# Substitutions in a minibinder against an HPr family phosphocarrier protein

The binder covers a mostly helical surface of an HPr family phosphocarrier protein from Gammaproteobacteria. One part of this surface is a hydrophobic patch rich in methionine, and the other is a helix that mixes small side chains with basic ones. The binder is a helical miniprotein of 79 residues.

Target sequence: MNPSNCATMITCHTTIINKLGLHARAAAKFVSTASAYGCDIQVGKDGQYVNGKSIMSVMMLAASKGTELELQFDGDDAEQAQAALLELINNRFDEAE

Starting binder sequence: MSEEEIKRIARRNLRRRLKKLPILKSEREIEKAVREGVLFVLLKVKNASEEEIKRKVQEAIDMYVEAAEYLQEEYEANQ

Predicted complex (target, then binder):
């Protein structure tokens, strides 16, 4: 049995699909959603990871439409946080396009 | 220009700009933004002049304030 197997850590990949990408308004919605959860949330782009609850750090990713992000969730509410953020991203951060 | 001087400038600017945004005007949020914004600038500029560093710090502050205004609007819309 591999003792490093942790059931509370989730890693997934998602793609930015809204026209303007992860700009100021989208970043604010991301951080607002992420901050509702207690788990640790990391956002990766090109192998660099930032705190998903930090609006400055999330904006610094400058993820445009088509950019693939890696999301990491570690904590008791990781599944709920993942579902909320994927829904937000897949709904284009509530933008019309 | 020292890291501490950069932080002092950013802190002062953020306090002024965030006065009217209740959810992000706390000293705790300002210090978090200063720390992360200064790191962003220092990682992105190499061999930069003092003037370029100040300009980049101002750009980071402007981006942060714009996002903070949207977050405040979101809170108010959900009341």
């Amino acid at each position: 049995m591999n003792p490093s197997n942790c059931a509370t850590m989730i890693t997934c990949h998602t793609t930015i699909i809204n026209k303007l990408g992860l700009h100021a308004r989208a970043a604010a919605k991301f951080v607002s959603t992420a901050s509702a959860y207690g788990c640790d949330i990391q956002v990766g782009k090109d192998g660099q990871y930032v705190n998903g609850k930090s609006i400055m750090s999330v904006m610094m990713l400058a993820a445009s439409k088509g950019t693939e992000l890696e999301l990491q969730f570690d904590g008791d509410d990781a599944e709920q946080a993942q579902a909320a953020l994927l829904e937000l991203i897949n709904n284009r951060f509530d933008e019309a396009e | 220009m020292s890291e501490e001087e950069i932080k002092r400038i950013a802190r002062r600017n953020l306090r002024r700009r965030l006065k009217k945004l209740p959810i992000l005007k706390s000293e705790r949020e300002i210090e978090k933004a200063v720390r992360e914004g200064v790191l962003f600038v220092l990682l992105k500029v190499k061999n930069a002049s003092e003037e370029e560093i100040k300009r980049k710090v101002q750009e980071a502050i402007d981006m942060y304030v714009e996002a903070a205004e949207y977050l405040q609007e979101e809170y108010e819309a959900n009341q």

All structures and effects on binding described here are computed estimates, not measurements.

At the start, binder helix 2 places Glu36 against the target's Ser54 and Met56, and Phe40 against the target's Met60. On binder helix 3, Met63, Tyr64 and Ala67 together cover the target's Ile55, Met56 and Met59, while Glu66, Ala67, Tyr70, Leu71 and Glu74 line the target helix from Ala24 to Ser32. Each design is made from the best one so far, called the template, and is compared with it.

## The periphery and the methionine patch

The first design changes Pro22 to Lys in a binder loop. The takeaway is that predicted binding improves. Neither residue has a lasting contact with the target, although binder Ala60 now rests against the target's Met60. Replacing a rigid proline may let the helices settle differently, but the contacts do not establish this. Lys22 is carried forward in the new template.

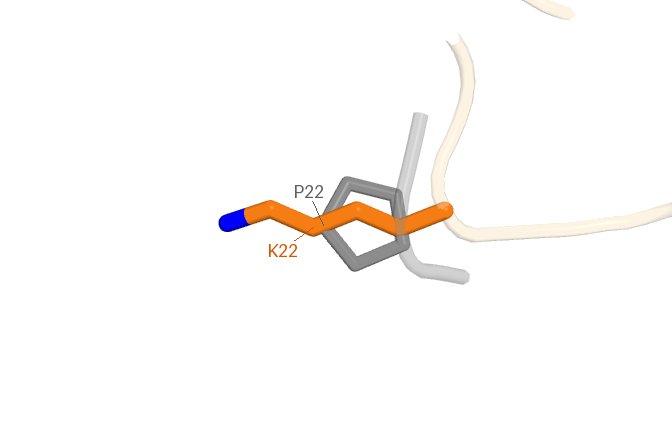
Pro22 to Lys, with the old side chain gray and the new one orange; target residues, blue in these close-ups, are too distant to appear here. The close-ups each come from a single predicted structure, whose polar contacts are dashed; some don't hold up in repeat predictions, and the text doesn't count them.

In the presence of Leu43 to Lys, on helix 2, modelled binding appears essentially unaffected. Neither side chain engages the target steadily, which probably explains why a charge is tolerated here. The template keeps Leu43.

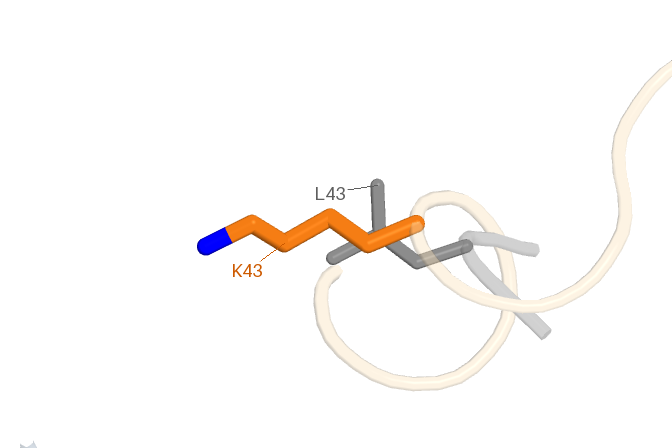
Leu43 to Lys, with no target residue near enough to draw.

For Glu36 to Tyr, Leu43 to Lys and Tyr64 to Phe together, the predicted binding call is a large loss. In the template, Glu36 hydrogen-bonds to the target's Ser54, and Tyr64 lies across the target's Ile55, Met56 and Met59. The variant cannot be placed reliably on the target, so its contacts are unknown. Because Lys43 alone is neutral, suspicion falls on the other two substitutions or on the combination.

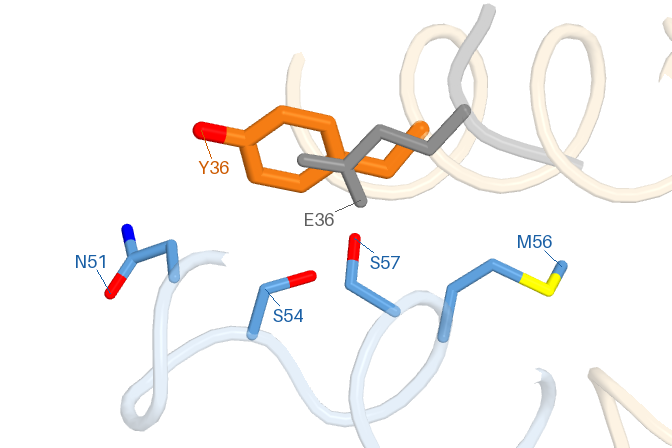
Glu36 to Tyr, with the variant overlaid on the template's pose, beside target Asn51, Ser54, Met56 and Ser57.

With Lys54 to Glu in place on helix 3, the binder is predicted to bind about as well as before. This position stays clear of the target with either charge, so the reversal presumably has little to act on. It is not retained.

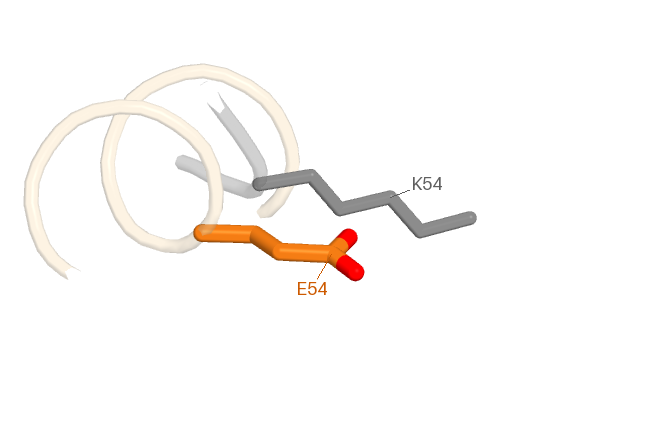
Binder Lys54 to Glu, with no target residue in drawing range.

There is reason to expect that Ala68 to Phe, on helix 3, makes binding weaker. Like the alanine, the ring finds no steady partner on the target in this design. Binder Leu43 gains a contact with the target's Met60 while binder Ala60 loses one, and the hydrogen bond from Glu36 to the target's Ser54 disappears. The added bulk may shift the interface without contributing to it.

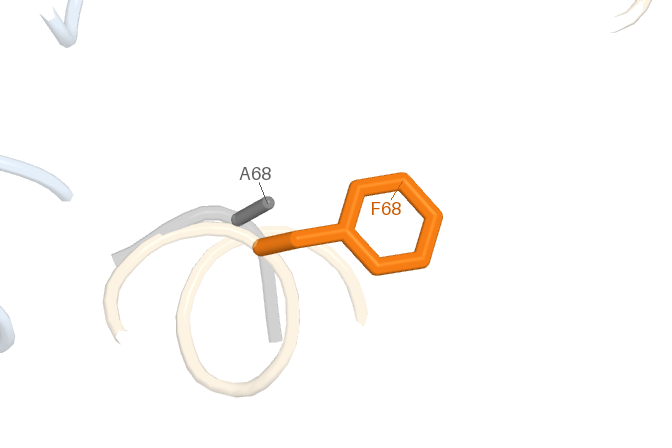
Ala68 to Phe, with no target residue close enough to show.

Assessed alone, Glu36 to Tyr gives a binder predicted to underperform the template. The tyrosine still lies against the target's Met56 and also reaches its Ser57, but the hydrogen bond to the target's Ser54 is gone, and binder Ala60 leaves the target's Met60. In this setting, the aromatic packing apparently does not repay those losses.

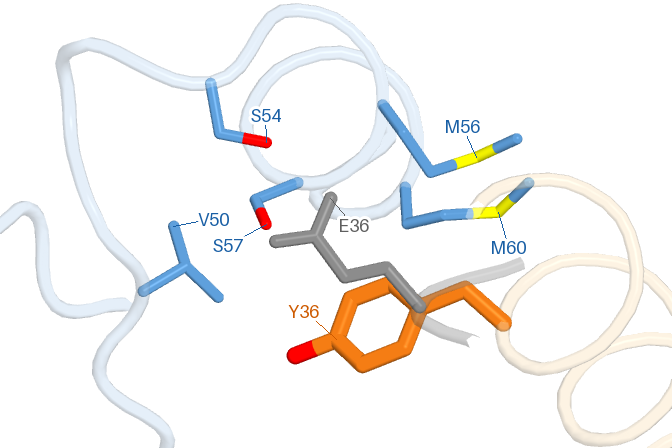
Glu36 to Tyr among target Val50, Ser54, Met56, Ser57 and Met60.

The takeaway for Glu3 to Arg, Leu42 to Lys and Ala60 to Tyr, one on each helix, is that computed binding deteriorates. Positions 3 and 42 have no steady target contact before or after. Tyr60 keeps the alanine's contact with the target's Met60 and extends to its Met56. However, binder Glu36, Tyr64 and Ala67 lose their respective contacts with the target's Ser54, Ile55 and Ala24. The large ring may act as a wedge, although its effect is not isolated.

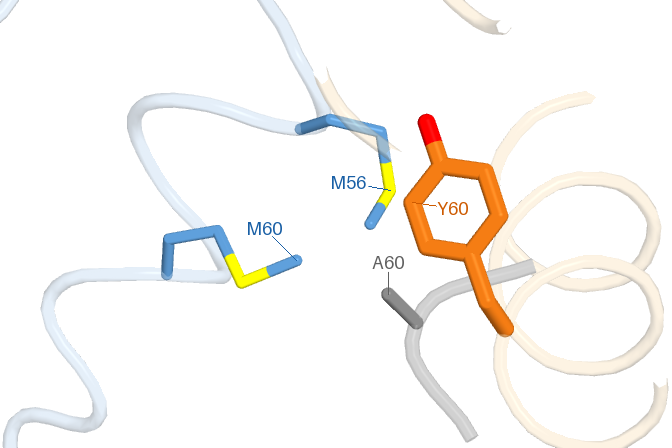
Binder Ala60 to Tyr beside target Met56 and Met60.

## The helix 3 face and its helix 2 neighbours

In the presence of Tyr70 to Arg, predicted binding appears greatly diminished. The tyrosine rests on the target's Ala24 and Arg25, whereas the arginine variant has no dependable bound arrangement. A likely reason is that the substitution removes a flat packing surface and brings a positive charge next to the target's own arginine.

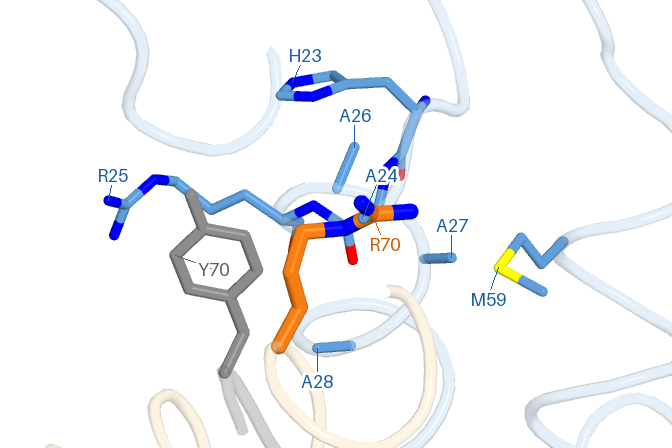
Tyr70 to Arg, with the variant overlaid on the template's pose, near target His23 through Ala28 and Met59.

The computed call for Glu36 to Asn, Tyr64 to Phe and Glu66 to Val is a large loss. In the template, Glu36 bonds to the target's Ser54, Tyr64 covers part of the methionine patch, and Glu66 touches the target's Ala24. The design removes two negative charges and a hydroxyl, but its placement is too uncertain to show which change matters.

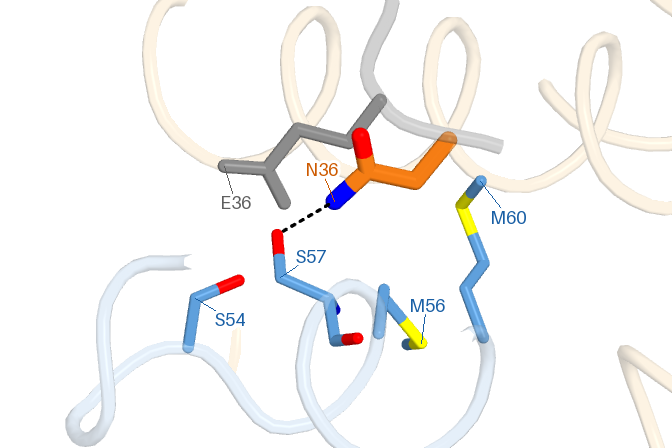
Glu36 to Asn with target Ser54, Met56, Ser57 and Met60.

With Ala33 to Phe, Tyr70 to Trp and Leu71 to Ser in place, the binder is expected to bind far worse. Ala33 originally only grazes the target's Met56, Tyr70 covers its Ala24 and Arg25, and Leu71 sits among its Ala28, Val31 and Ser32. No trustworthy complex emerges for the variant. Serine plausibly leaves the leucine's site underfilled, though either enlarged side chain could also interfere.

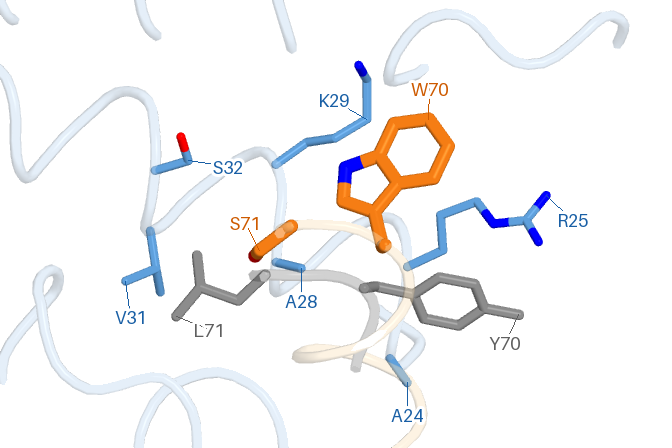
Tyr70 to Trp and Leu71 to Ser along target Ala24, Arg25, Ala28, Lys29, Val31 and Ser32.

There is reason to expect that Glu74 to Tyr makes binding much weaker. The glutamate touches the target's Lys29 and Ser32 and forms a salt bridge with that lysine. Tyrosine keeps only the serine contact, which suggests that a neutral ring is a poor replacement for the charge pair.

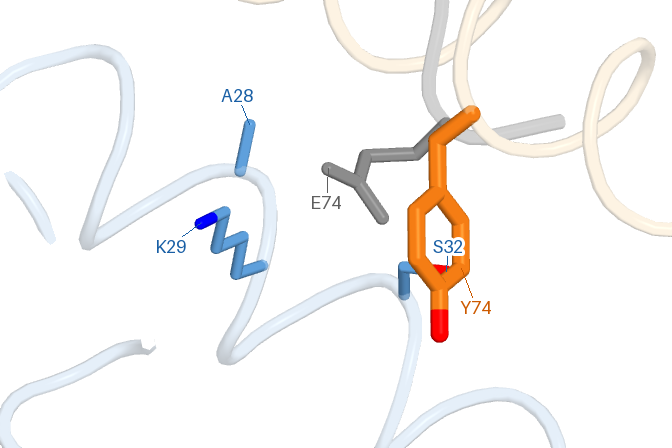
Glu74 to Tyr beside target Ala28, Lys29 and Ser32.

Assessed together, Lys22 to Pro, Glu29 to Phe and Glu66 to Leu leave the binder far behind the template in predicted binding. Binder positions 22 and 29 stay off the target, and Leu66 touches the target's Ala24 as the glutamate does. Binder Phe40 gains the target's Met59, and Leu43 replaces Ala60 against the target's Met60. Restoring proline undoes an earlier gain, but the contacts do not explain the size of the drop.

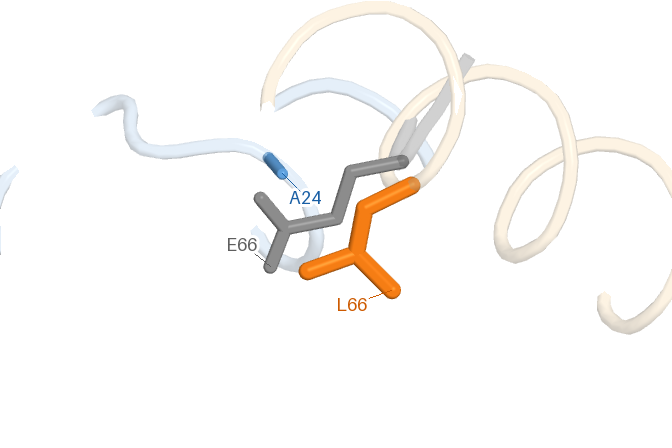
Glu66 to Leu next to target Ala24.

For Glu36 to Phe, Phe40 to Leu and Tyr75 to Trp, the takeaway is that predicted binding deteriorates sharply. All three positions meet the target in the template: Glu36 at its Ser54 and Met56, Phe40 at its Gln48, Met60 and Leu61, and Tyr75 at its Ser32. The variant's position is unresolved. Leucine may cover the patch less fully than phenylalanine, but the three effects cannot be separated.

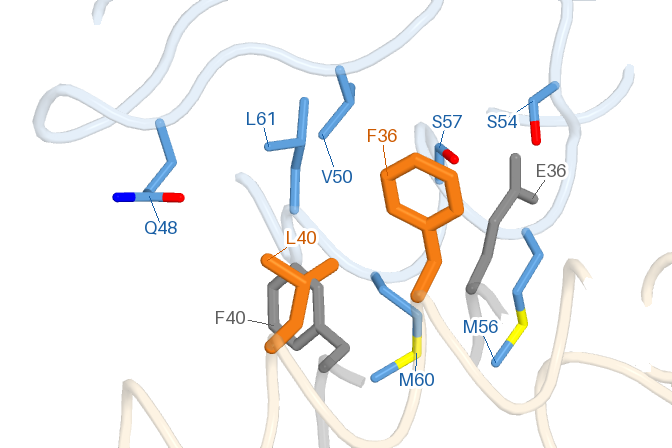
Glu36 to Phe and Phe40 to Leu with target Gln48, Val50, Ser54, Met56, Ser57, Met60 and Leu61.

In the presence of Glu36 to Phe, Met63 to Glu and Tyr70 to Ile, modelled binding appears diminished. Phe36 retains the target's Met56, but its ring cannot hydrogen-bond to the target's Ser54. Glu63 still meets the target's Met59, now setting a charge against a nonpolar side chain. Ile70 keeps the target's Arg25 and trades its Ala24 for Ala28, while binder Ala60 loses the target's Met60. Any of these may outweigh a new hydrogen bond from binder Asn78 to the target's Ser32.

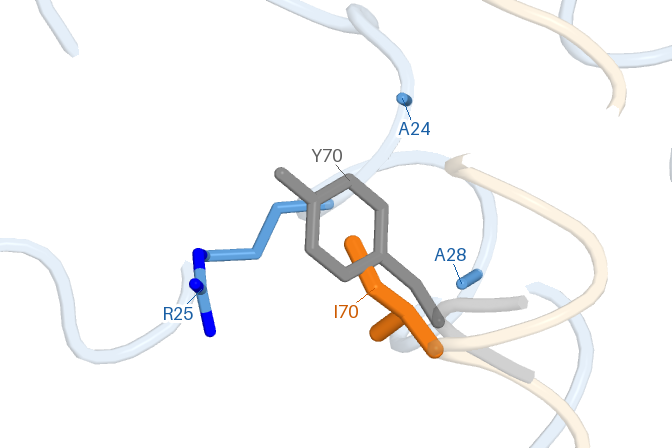
Tyr70 to Ile beside target Ala24, Arg25 and Ala28.

The predicted call for Leu71 to Val is a large loss. Leucine reaches the target's Ala28, Val31 and Ser32, whereas valine reaches only the alanine, and binder Ala67 also parts from the target's Ile55. Both side chains are hydrophobic, so the position seems to need leucine's length as well. Valine's lower preference for helices may add to the cost.

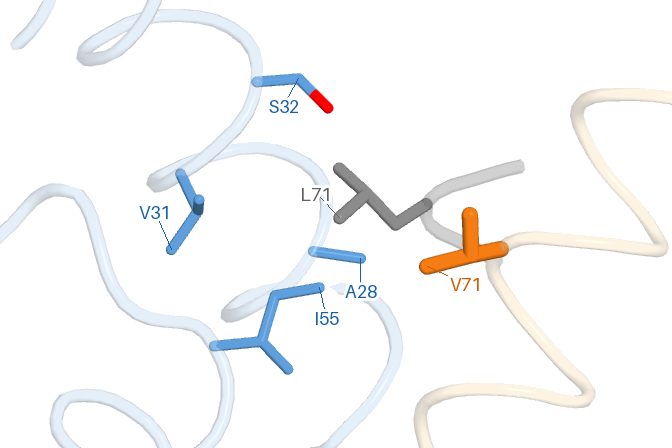
Leu71 to Val among target Ala28, Val31, Ser32 and Ile55.

## Packing around the target's Met56

With Glu29 to Ala, Ala60 to Gly and Ala68 to Gln in place, the binder is predicted to bind worse. Binder positions 29 and 68 remain without steady contacts. Gly60 only brushes the target's Met56 and Met60, and binder Met63 picks up the latter. Further along, Tyr70, Leu71 and Glu74 lose their respective packing against the target's Ala24, Ser32 and Lys29. Glycine may loosen helix 3, although it is not tested alone.

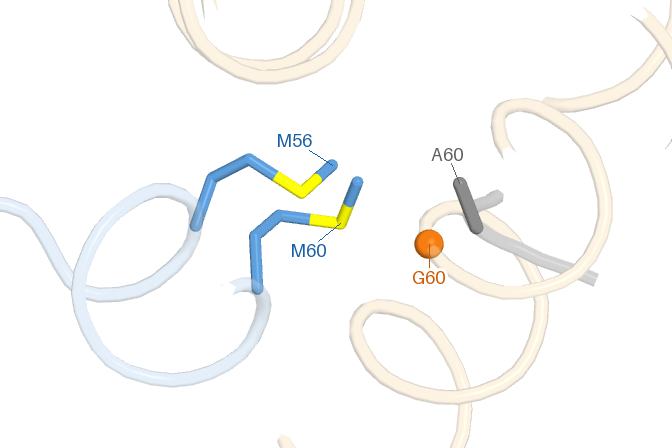
Binder Ala60 to Gly near target Met56 and Met60.

There is reason to expect that Glu36 to Tyr, Ala68 to Phe and Gln72 to Glu together make binding much stronger. Tyr36 lies on the target's Met56 without the glutamate's hydrogen bond, and Phe68 now reaches the target's Ile55 and Met56. Binder Lys32 and Ala33 also close around that methionine, and Phe40 gains the target's Met59. Meanwhile, Tyr64 gives up its packing on the target's Ile55 and Met56, and binder Ala60 leaves the target's Met60.

Tyr36 and Phe68 are each unfavourable alone, and position 72 has no steady target contact with either residue. The two rings may cooperate in repacking the patch, or Glu72 may help indirectly, so the credit belongs to the combination. All three substitutions enter the template.

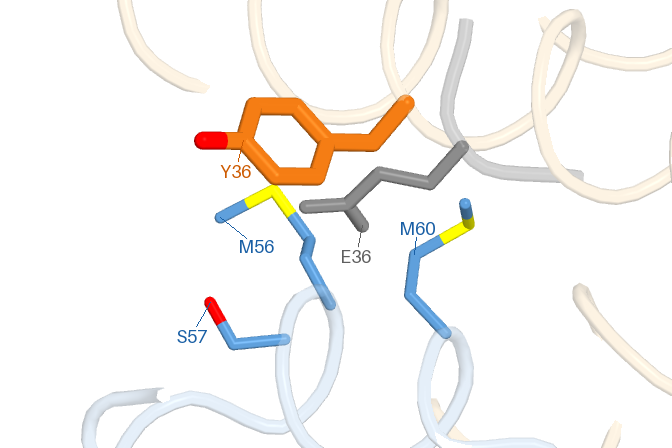
Glu36 to Tyr, with the previous binder overlaid on the new pose, beside target Met56, Ser57 and Met60.

Assessed on this template, Tyr64 to Gln is predicted to underperform by a wide margin. Tyrosine now only skims the target's Met56 and Met59, and glutamine skims only the latter. So small a change in contact does not explain the result; the ring may instead support neighbouring binder side chains.

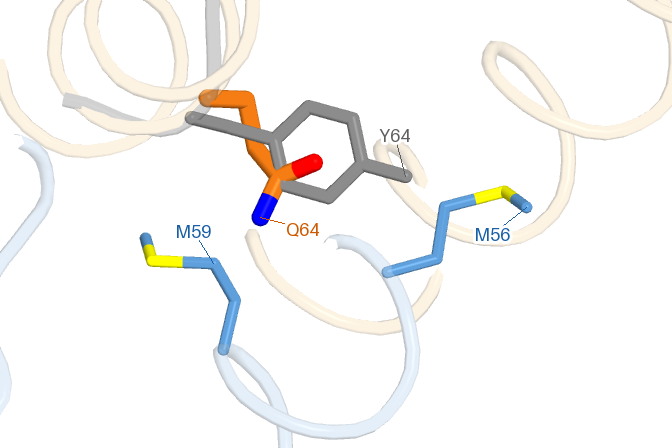
Tyr64 to Gln near target Met56 and Met59.

The takeaway for Phe68 to Trp is that computed binding deteriorates severely. Phenylalanine fits against the target's Ile55 and Met56, whereas the tryptophan variant yields no reliable complex. The larger indole probably exceeds the available space, and the template keeps Phe68.

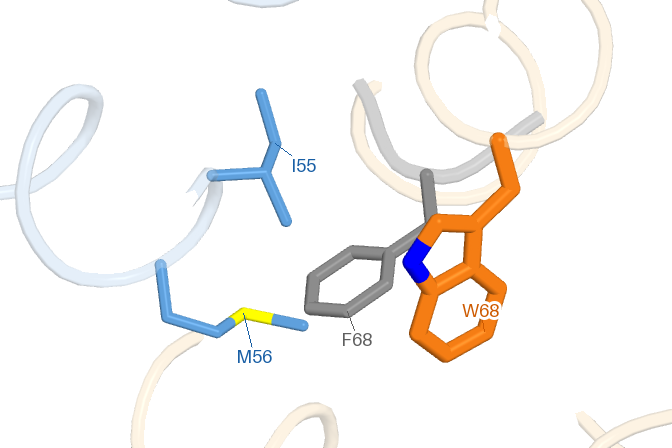
Phe68 to Trp beside target Ile55 and Met56.

## The interface as a whole

The best design overall carries Pro22 to Lys, Glu36 to Tyr, Ala68 to Phe and Gln72 to Glu. It is predicted to bind far better than the starting binder, and its interface is modelled with confidence.

Final binder sequence: MSEEEIKRIARRNLRRRLKKLKILKSEREIEKAVRYGVLFVLLKVKNASEEEIKRKVQEAIDMYVEAFEYLEEEYEANQ

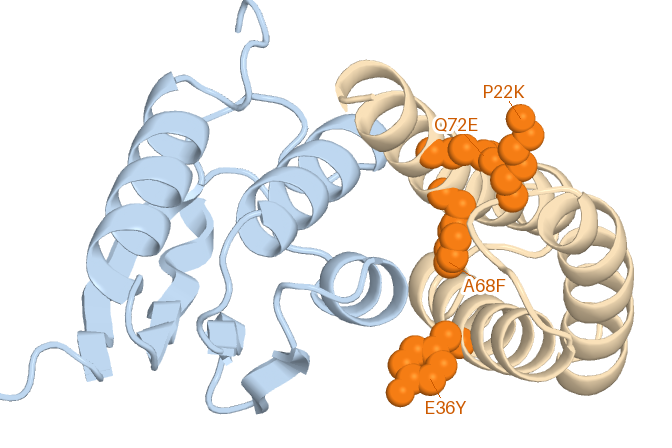
The final complex, with the target pale blue, the binder pale orange and the side chains that differ from the start shown as orange spheres.

The predictions favour close, largely nonpolar cover over the methionine patch. Binder Lys32, Ala33, Tyr36 and Phe68 surround the target's Met56, while Leu39, Phe40, Met63 and Ala67 between them cover the target's Ile55, Met59 and Met60. The rings at binder positions 36 and 68 are favoured as a set with Glu72, but not singly. Tyr64 and the loop residue Lys22 are also preferred, despite little or no direct contact.

Along the adjacent target helix, the predictions favour tyrosine at binder position 70, which covers the target's Ala24 and hydrogen-bonds to its Arg25, and leucine at position 71, long enough to reach the target's Val31. Binder Tyr75 adds a hydrogen bond to the target's Ser35. Glutamate is preferred to tyrosine at position 74, although its earlier salt bridge to the target's Lys29 is not among the final contacts.

On the binder, the predictions argue against arginine at 70, a shorter side chain at 71, glutamine at 64 and tryptophan at 68. With less certainty, because the evidence comes from combined substitutions, they also discourage a charge at 63 and either glycine or a bulky ring in place of Ala60.